The target, an oxalate-binding protein from a BD1-7 clade bacterium: MKKLNIYADSTEAINGTDNTQWSALFDHEPLANVARIRLQPGIVQDRHFHRNGADIFIIIEGQGRLIYGDVSTKTEALVEEKSLEVARGDVYFIDPFQMHALENTGKNDLVWLNIAPGDHADIDCVYMR

The starting design, a 67-residue minibinder: SMTLEQKQEWAGKVLLPFIEYLVENAASDKERKVIEGLLAQFEKAYKKGDFKKQIEVILDLMDFLKQ

Structure prediction before any mutation:
């Protein structure tokens, strides 16, 4: 039996981006893990992408922007960087070779459900240089 | 962007089992009953293909569990 506390930071967080706090909620192999992630005010995740499988973000609360852009499958270089403002109820489907990073532009935590294959937290996570 | 059909397939494979898991692992009988009600709302929206309502239920679920 595993106790679930969706508001406690998990000591099992593997290697989230800088200053993110993870609560791993659900492991549904082979499709996805579900985690509640929060980002403190003024913090931005490190820019990264995955080579396999999609990330899905459901924005729960807070203010921020999603930084994103296509990554060349040949060179793994960022082609272009864009951003858009995020809001509660937004759902983002992020494909392989799409760079992404959330930034908290508000005064409270930015919180989302992060749904992705489990290896996106460690071995399939490619940080931009 | 995903089609409605793709969103429904994903919701059925991921979101539905996630809510069922939360029912099974509820901290109390009172909490379980509330989550069961939300699951029923999600299932109803899912059968109708109402993706917006499915996400609204997820938001309600997260709000409830925060309290």
């Amino acid at each position: 039996m595993k106790k679930l506390n969706i508001y406690a930071d998990s000591t099992e967080a593997i290697n989230g981006t800088d200053n993110t706090q993870w609560s791993a909620l659900f492991d549904h192999e082979p499709l996805a893990n579900v985690a509640r992630i929060r980002l403190q005010p003024g913090i931005v995740q490190d820019r990264h992408f995955h080579r396999n499988g999609a990330d899905i973000f459901i924005i729960i609360e807070g203010q921020g922007r999603l930084i994103y852009g296509d990554v060349s499958t040949k060179t793994e270089a960022l082609v272009e960087e864009k951003s858009l403002e995020v809001a509660r109820g937004d759902v983002y489907f992020i494909d392989p070779f799409q760079m992404h990073a959330l930034e908290n532009t508000g005064k409270n935590d930015l919180v989302w459900l992060n749904i992705a294959p489990g290896d996106h937290a460690d071995i399939d996570c490619v940080y931009m240089r | 962007s995903m089609t409605l059909e793709q969103k429904q397939e994903w919701a059925g494979k991921v979101l539905l089992p996630f809510i069922e898991y939360l029912v099974e692992n509820a901290a109390s009988d009172k909490e379980r009953k509330v989550i069961e009600g939300l699951l029923a709302q999600f299932e109803k929206a899912y059968k109708k293909g109402d993706f917006k309502k499915q996400i609204e239920v997820i938001l309600d679920l997260m709000d409830f569990l925060k309290q």

The site lay mostly on the target's strands and was largely hydrophobic. On the binder's helix 1, W10 rested against target I56, F93 and I115, while V14, P17, F18 and Y21 covered a patch that included target L25, F26, L31 and V34. On helix 3, I55 and M62 met target I58, I60, V91 and L113, and D63 and K66 formed salt bridges with target R88 and E61, respectively.

All structures here were predicted, and every outcome came from scoring their interfaces, not from measurement.

## Trial 1: M62W

M62W, in helix 3, came out behind in the prediction. Methionine had touched target I60 and L113. Tryptophan kept both, reached target I6, Y7 and R36, and hydrogen-bonded to Y7. These gains did not explain the result, though a rigid indole may have fitted less comfortably than a flexible methionine. The starting sequence remained the working design.

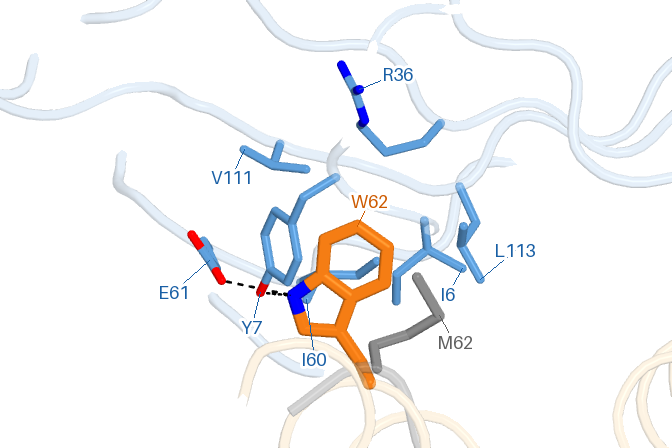
M62W near target I6, Y7, R36, I60 and L113, with the old side chain in gray, the new one in orange and target residues in blue. Throughout, dashed lines are the polar contacts of just the one model drawn; only those that persist from model to model count as bonds in the text.

## Trial 2: K7L

K7L, in helix 1, was predicted to be helpful. Lysine had only grazed target F93, whereas leucine settled against the ring, and binder M62 also reached target I6. A nonpolar side chain probably covered the aromatic surface more effectively. K7L entered the working design.

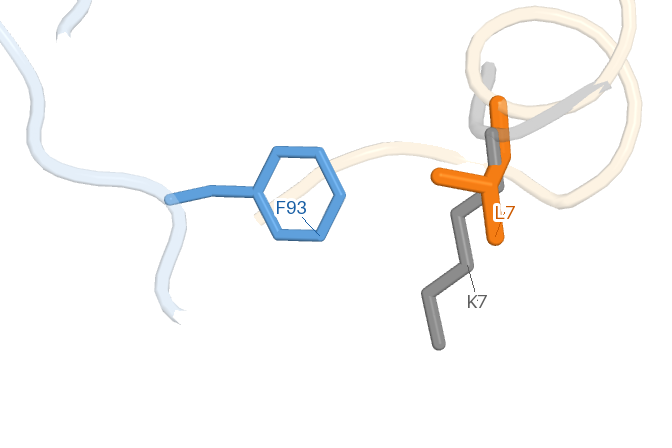
K7L beside target F93.

## Trial 3: L59F

With L59F in helix 3, the design was expected to be a much weaker binder. Leucine had lain against target R88. The variant could not be placed reliably on the target, so crowding by the larger ring was only a possible explanation. L59 stayed.

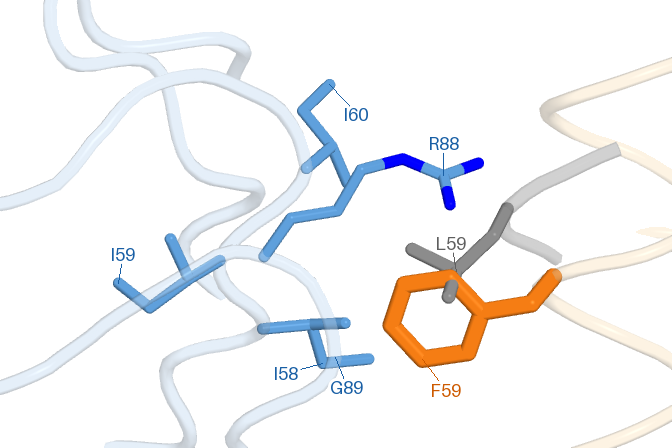
L59F among target I58, I59, I60, R88 and G89.

## Trial 4: F18K

The helix 1 edit F18K was far inferior by the score and was dropped. Phenylalanine had occupied the patch formed by target L25, F26 and V34. No trustworthy arrangement of the complex emerged with lysine, plausibly because burying a charge among nonpolar side chains is costly.

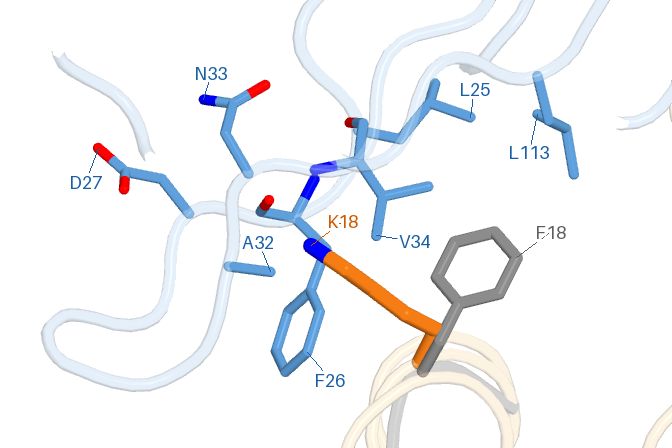
F18K, with the variant laid onto the earlier design's pose, near target L25, F26 and V34.

## Trial 5: L7F

L7F came out ahead of the working design in the prediction. Like leucine, phenylalanine contacted target F93, and pairing aromatic rings may have improved the fit. Elsewhere, binder F51 gained contact with target V91, while binder M62 lost its contact with target I6 and a backbone hydrogen bond to target Y7. F7 was carried forward.

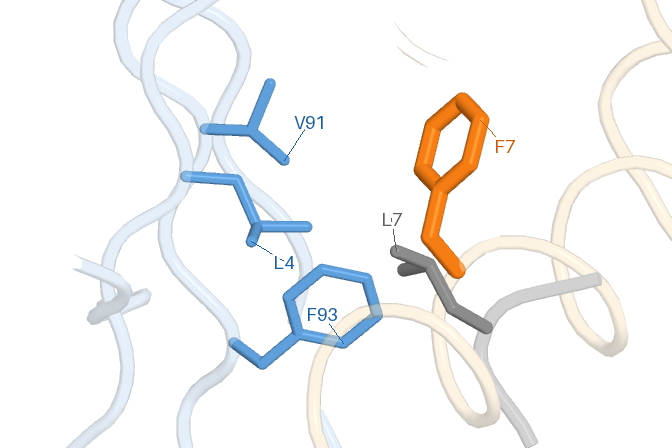
L7F, with the old binder laid onto the new pose, near target L4, V91 and F93.

## Trial 6: W10Y

W10Y, in helix 1, was superior by the score. Tryptophan had leaned on target I56 and I115. Tyrosine kept I56, touched target L31 and hydrogen-bonded to its backbone, suggesting that a smaller ring with a hydroxyl suited this spot.

The binder's N-terminal end also engaged further: M2 gained a backbone hydrogen bond to target D95, L4 met target F93, and F7 met target A54. The working design now carried F7 and Y10.

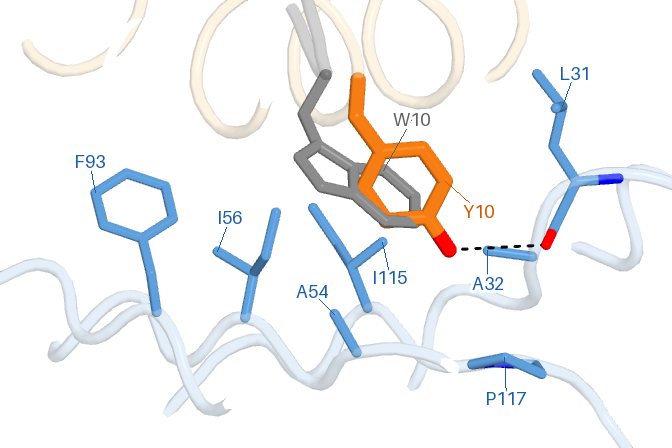
W10Y among target L31, A32, A54, I56, F93 and I115.

## Trial 7: L59F

Tried on the updated working design, L59F was predicted to be very harmful. Leucine had touched target I60 and R88, and phenylalanine added target I58, I59 and G89. Meanwhile, binder M2 and F7 lost their contacts with target D95. The bulkier ring may have shifted the whole binder, so that a wider local footprint came with a poorer overall fit. The edit was discarded.

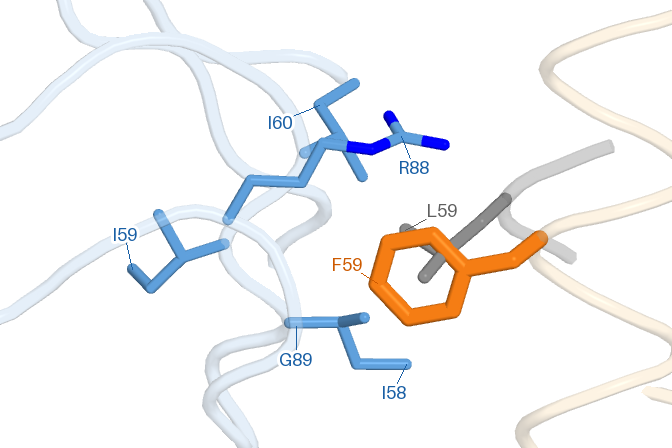
L59F beside target I58, I59, I60, R88 and G89.

## Trial 8: K66R

K66R, near the end of helix 3, was expected to give a weaker binder. Arginine reproduced lysine's salt bridge with target E61, as well as its contact and backbone hydrogen bond with target Y7. The local contacts therefore offered no explanation, although distant binder F7 lost target A54, I56 and D95. Lysine was retained.

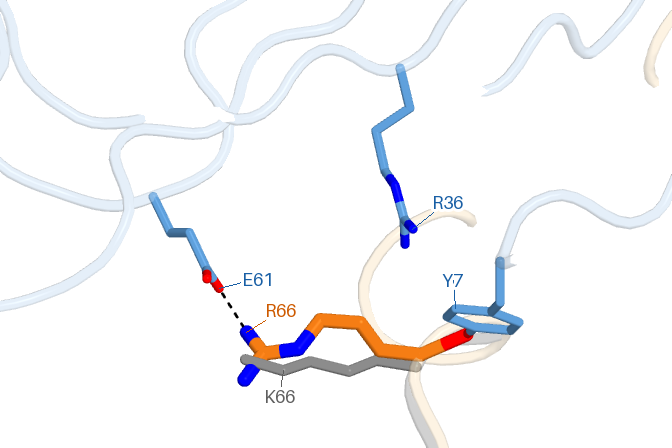
K66R near target Y7, R36 and E61.

## Trial 9: K13D

The prediction put K13D, in helix 1, behind the working design. Lysine had only brushed target H28 and L31, while aspartate made a backbone hydrogen bond to H28 and rested on L31. However, binder M2, L4 and F7 lost contacts with target D95, F93 and A54, respectively. Those losses may have outweighed the gains, and K13 stayed.

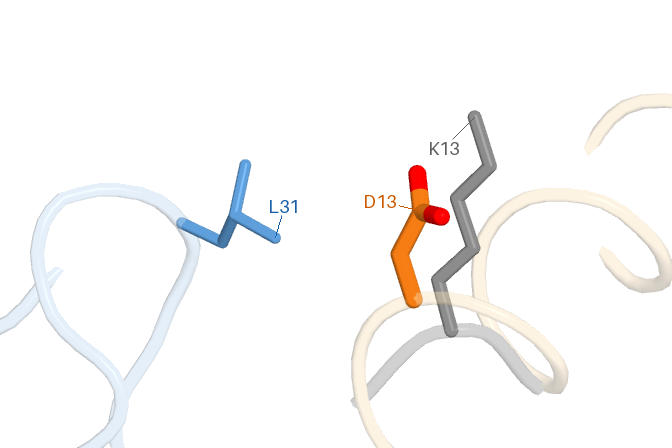
K13D beside target L31.

## Trial 10: L59V

L59V fell far behind in the prediction and was set aside. The shorter valine still touched target R88 but no longer reached target I60. Taken with the phenylalanine trials, this suggested that position 59 needed leucine's particular size and shape, and that being hydrophobic was not enough.

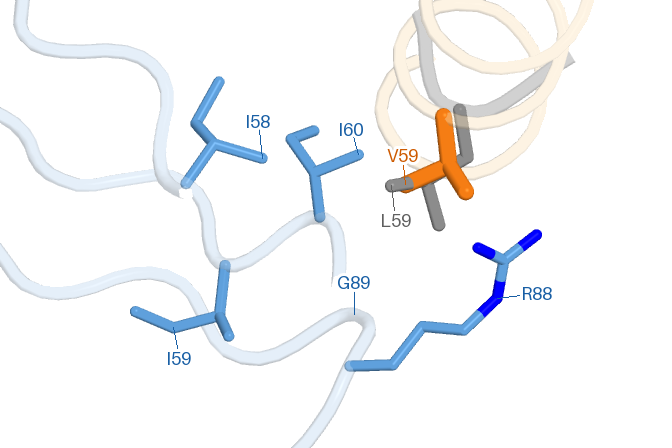
L59V among target I58, I59, I60, R88 and G89.

## Trial 11: S1R

S1R, in the binder's N-terminal loop, was predicted to be strongly harmful. Serine had sat against target D95. Arginine found no lasting partner despite its complementary charge, and binder M2 lost its backbone hydrogen bond to D95. A small residue may have let the terminus lie closer to the target. S1 was kept.

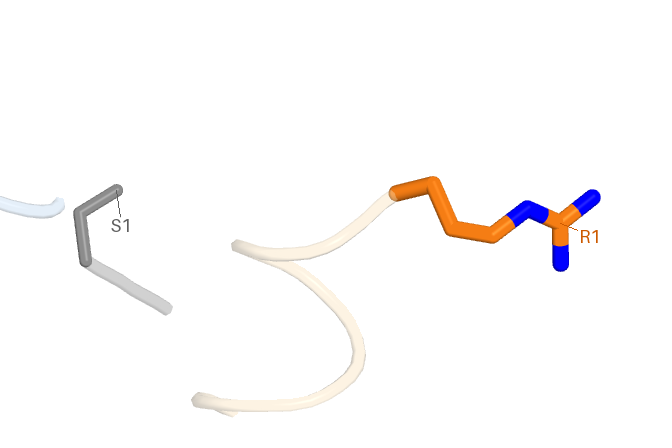
S1R, with the old binder laid onto the new pose and no target residue close enough to be drawn.

## Trial 12: K66Q

The K66Q variant was expected to be a far weaker binder and was not adopted. Glutamine preserved the interactions with target Y7 but, being neutral, lost the salt bridge to target E61. Some of the binder's N-terminal contacts also disappeared. Since arginine had kept the bridge and cost less, positive charge probably mattered here.

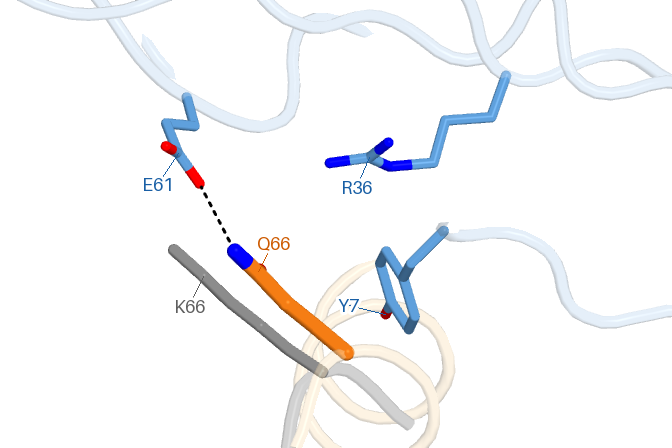
K66Q near target Y7, R36 and E61.

## Trial 13: D63F

D63F, in helix 3, was greatly inferior by the score. Aspartate had formed a salt bridge with target R88, which phenylalanine could not supply. That loss was a likely cause, but the modelled complex was too uncertain for its contacts to be read. D63 remained.

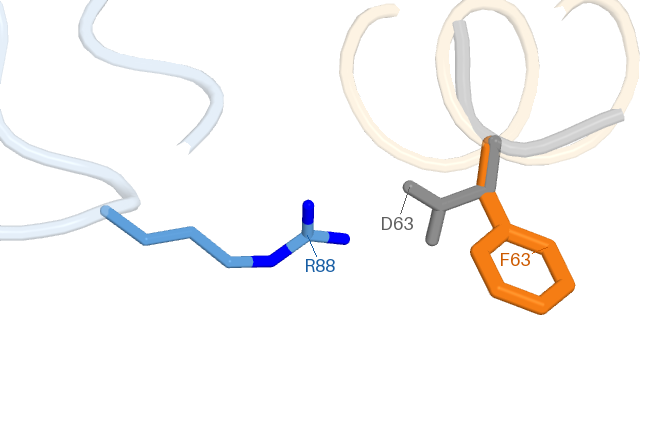
D63F, with the variant laid onto the earlier design's pose, beside target R88.

## Trial 14: F51L

With F51L in helix 3, the design came out far behind in the prediction. Phenylalanine had spanned target V91 and F93, whereas leucine made no consistent contact. Binder L4 and F7 lost contacts too, suggesting that the ring helped organize a hydrophobic cluster around target F93. The working design kept F51.

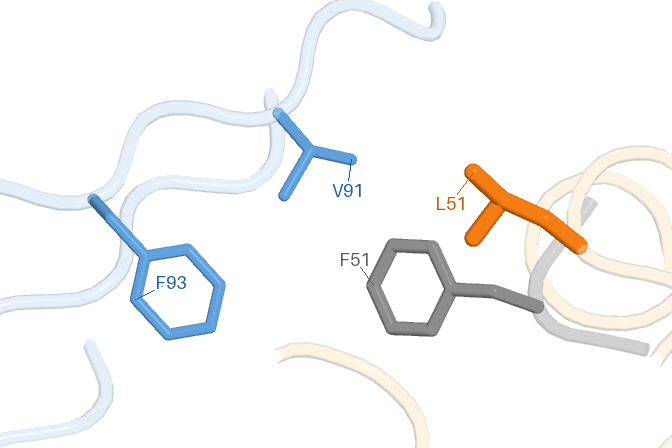
F51L near target V91 and F93.

## Trial 15: F7K

F7K, which restored the starting residue, was predicted to be harmless, leaving the design about level. Phenylalanine had contacted target A54, I56, F93 and D95. Lysine lay along F93 and formed a salt bridge with D95, perhaps offsetting the lost packing.

Lysine had fared less well before W10Y, so its value seemed to depend on the surrounding residues. With no clear gain, F7 stayed.

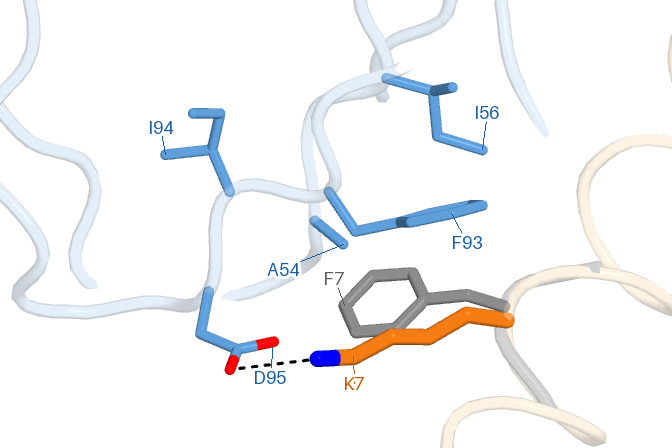
F7K among target A54, I56, F93, I94 and D95.

## Trial 16: F18Y

F18Y was expected to make a much weaker binder and was rejected. Tyrosine kept phenylalanine's contacts with target L25 and F26 but lost target V34. Its hydroxyl was probably hard to accommodate in this nonpolar patch, consistent with the earlier result for lysine.

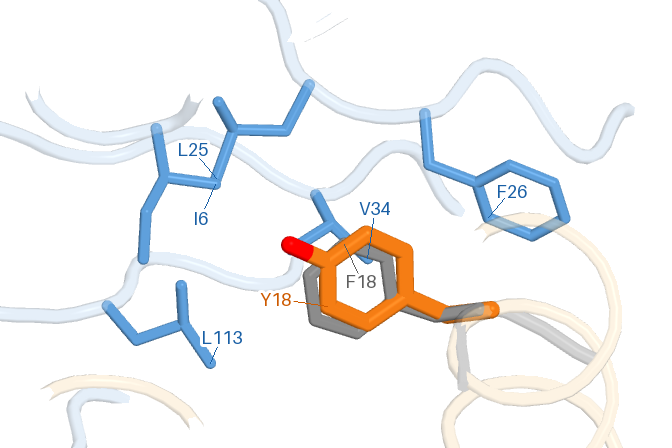
F18Y among target I6, L25, F26, V34 and L113.

## Trial 17: L15R

L15R, in helix 1, was far inferior by the score. Leucine had touched target I115, and arginine reached both I115 and target I58. Neither isoleucine could compensate a charge, so the cost of removing water from arginine likely exceeded any benefit from extra contact. L15 was retained.

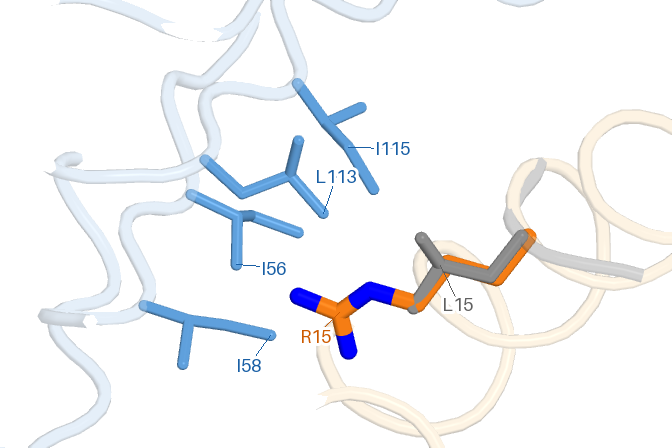
L15R near target I56, I58, L113 and I115.

## The final design

The best design overall was the one from trial 6: SMTLEQFQEYAGKVLLPFIEYLVENAASDKERKVIEGLLAQFEKAYKKGDFKKQIEVILDLMDFLKQ

It differed from the start by K7F and W10Y, came out far ahead of it in the prediction, and had a confidently modelled interface.

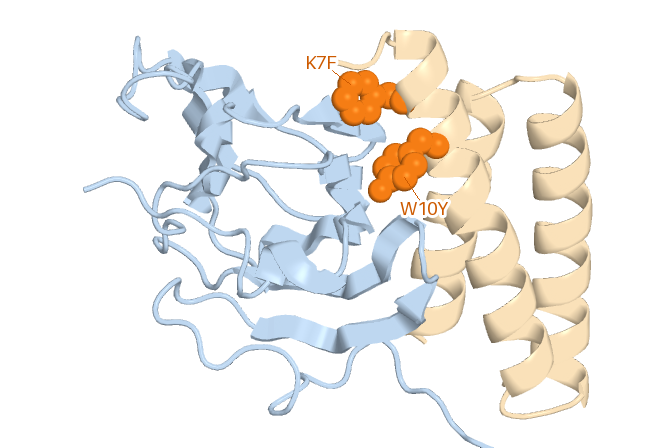
The whole final complex, with the target in pale blue, the binder in pale orange and the side chains changed by K7F and W10Y as orange spheres.

## What this target wants

The predictions favored closely fitted hydrophobic side chains across the target's strands. On helix 1, that meant phenylalanine at 18 against target L25, F26 and V34, and leucine at 15 against target I115. Tyrosine was preferred to tryptophan at 10, where it bonded to the backbone of target L31. At 7, phenylalanine suited target F93, although lysine paired with target D95 did about as well once Y10 was present.

On helix 3, they favored phenylalanine at 51 against target V91 and F93, leucine at 59 against target I60 and R88, and methionine over tryptophan at 62. Polar interactions completed the interface, with binder D63 bridging to target R88, binder K66 to target E61, and serine at the binder's N-terminus lying beside target D95.

The predictions disfavored charge at binder positions 15 and 18, a hydroxyl at 18, a larger or smaller residue at 59, and the loss of either helix 3 salt bridge. Arginine at 1 or 66 and aspartate at 13 also fared worse. Extra contacts alone were a poor guide, since several larger side chains touched more of the target and still came out behind.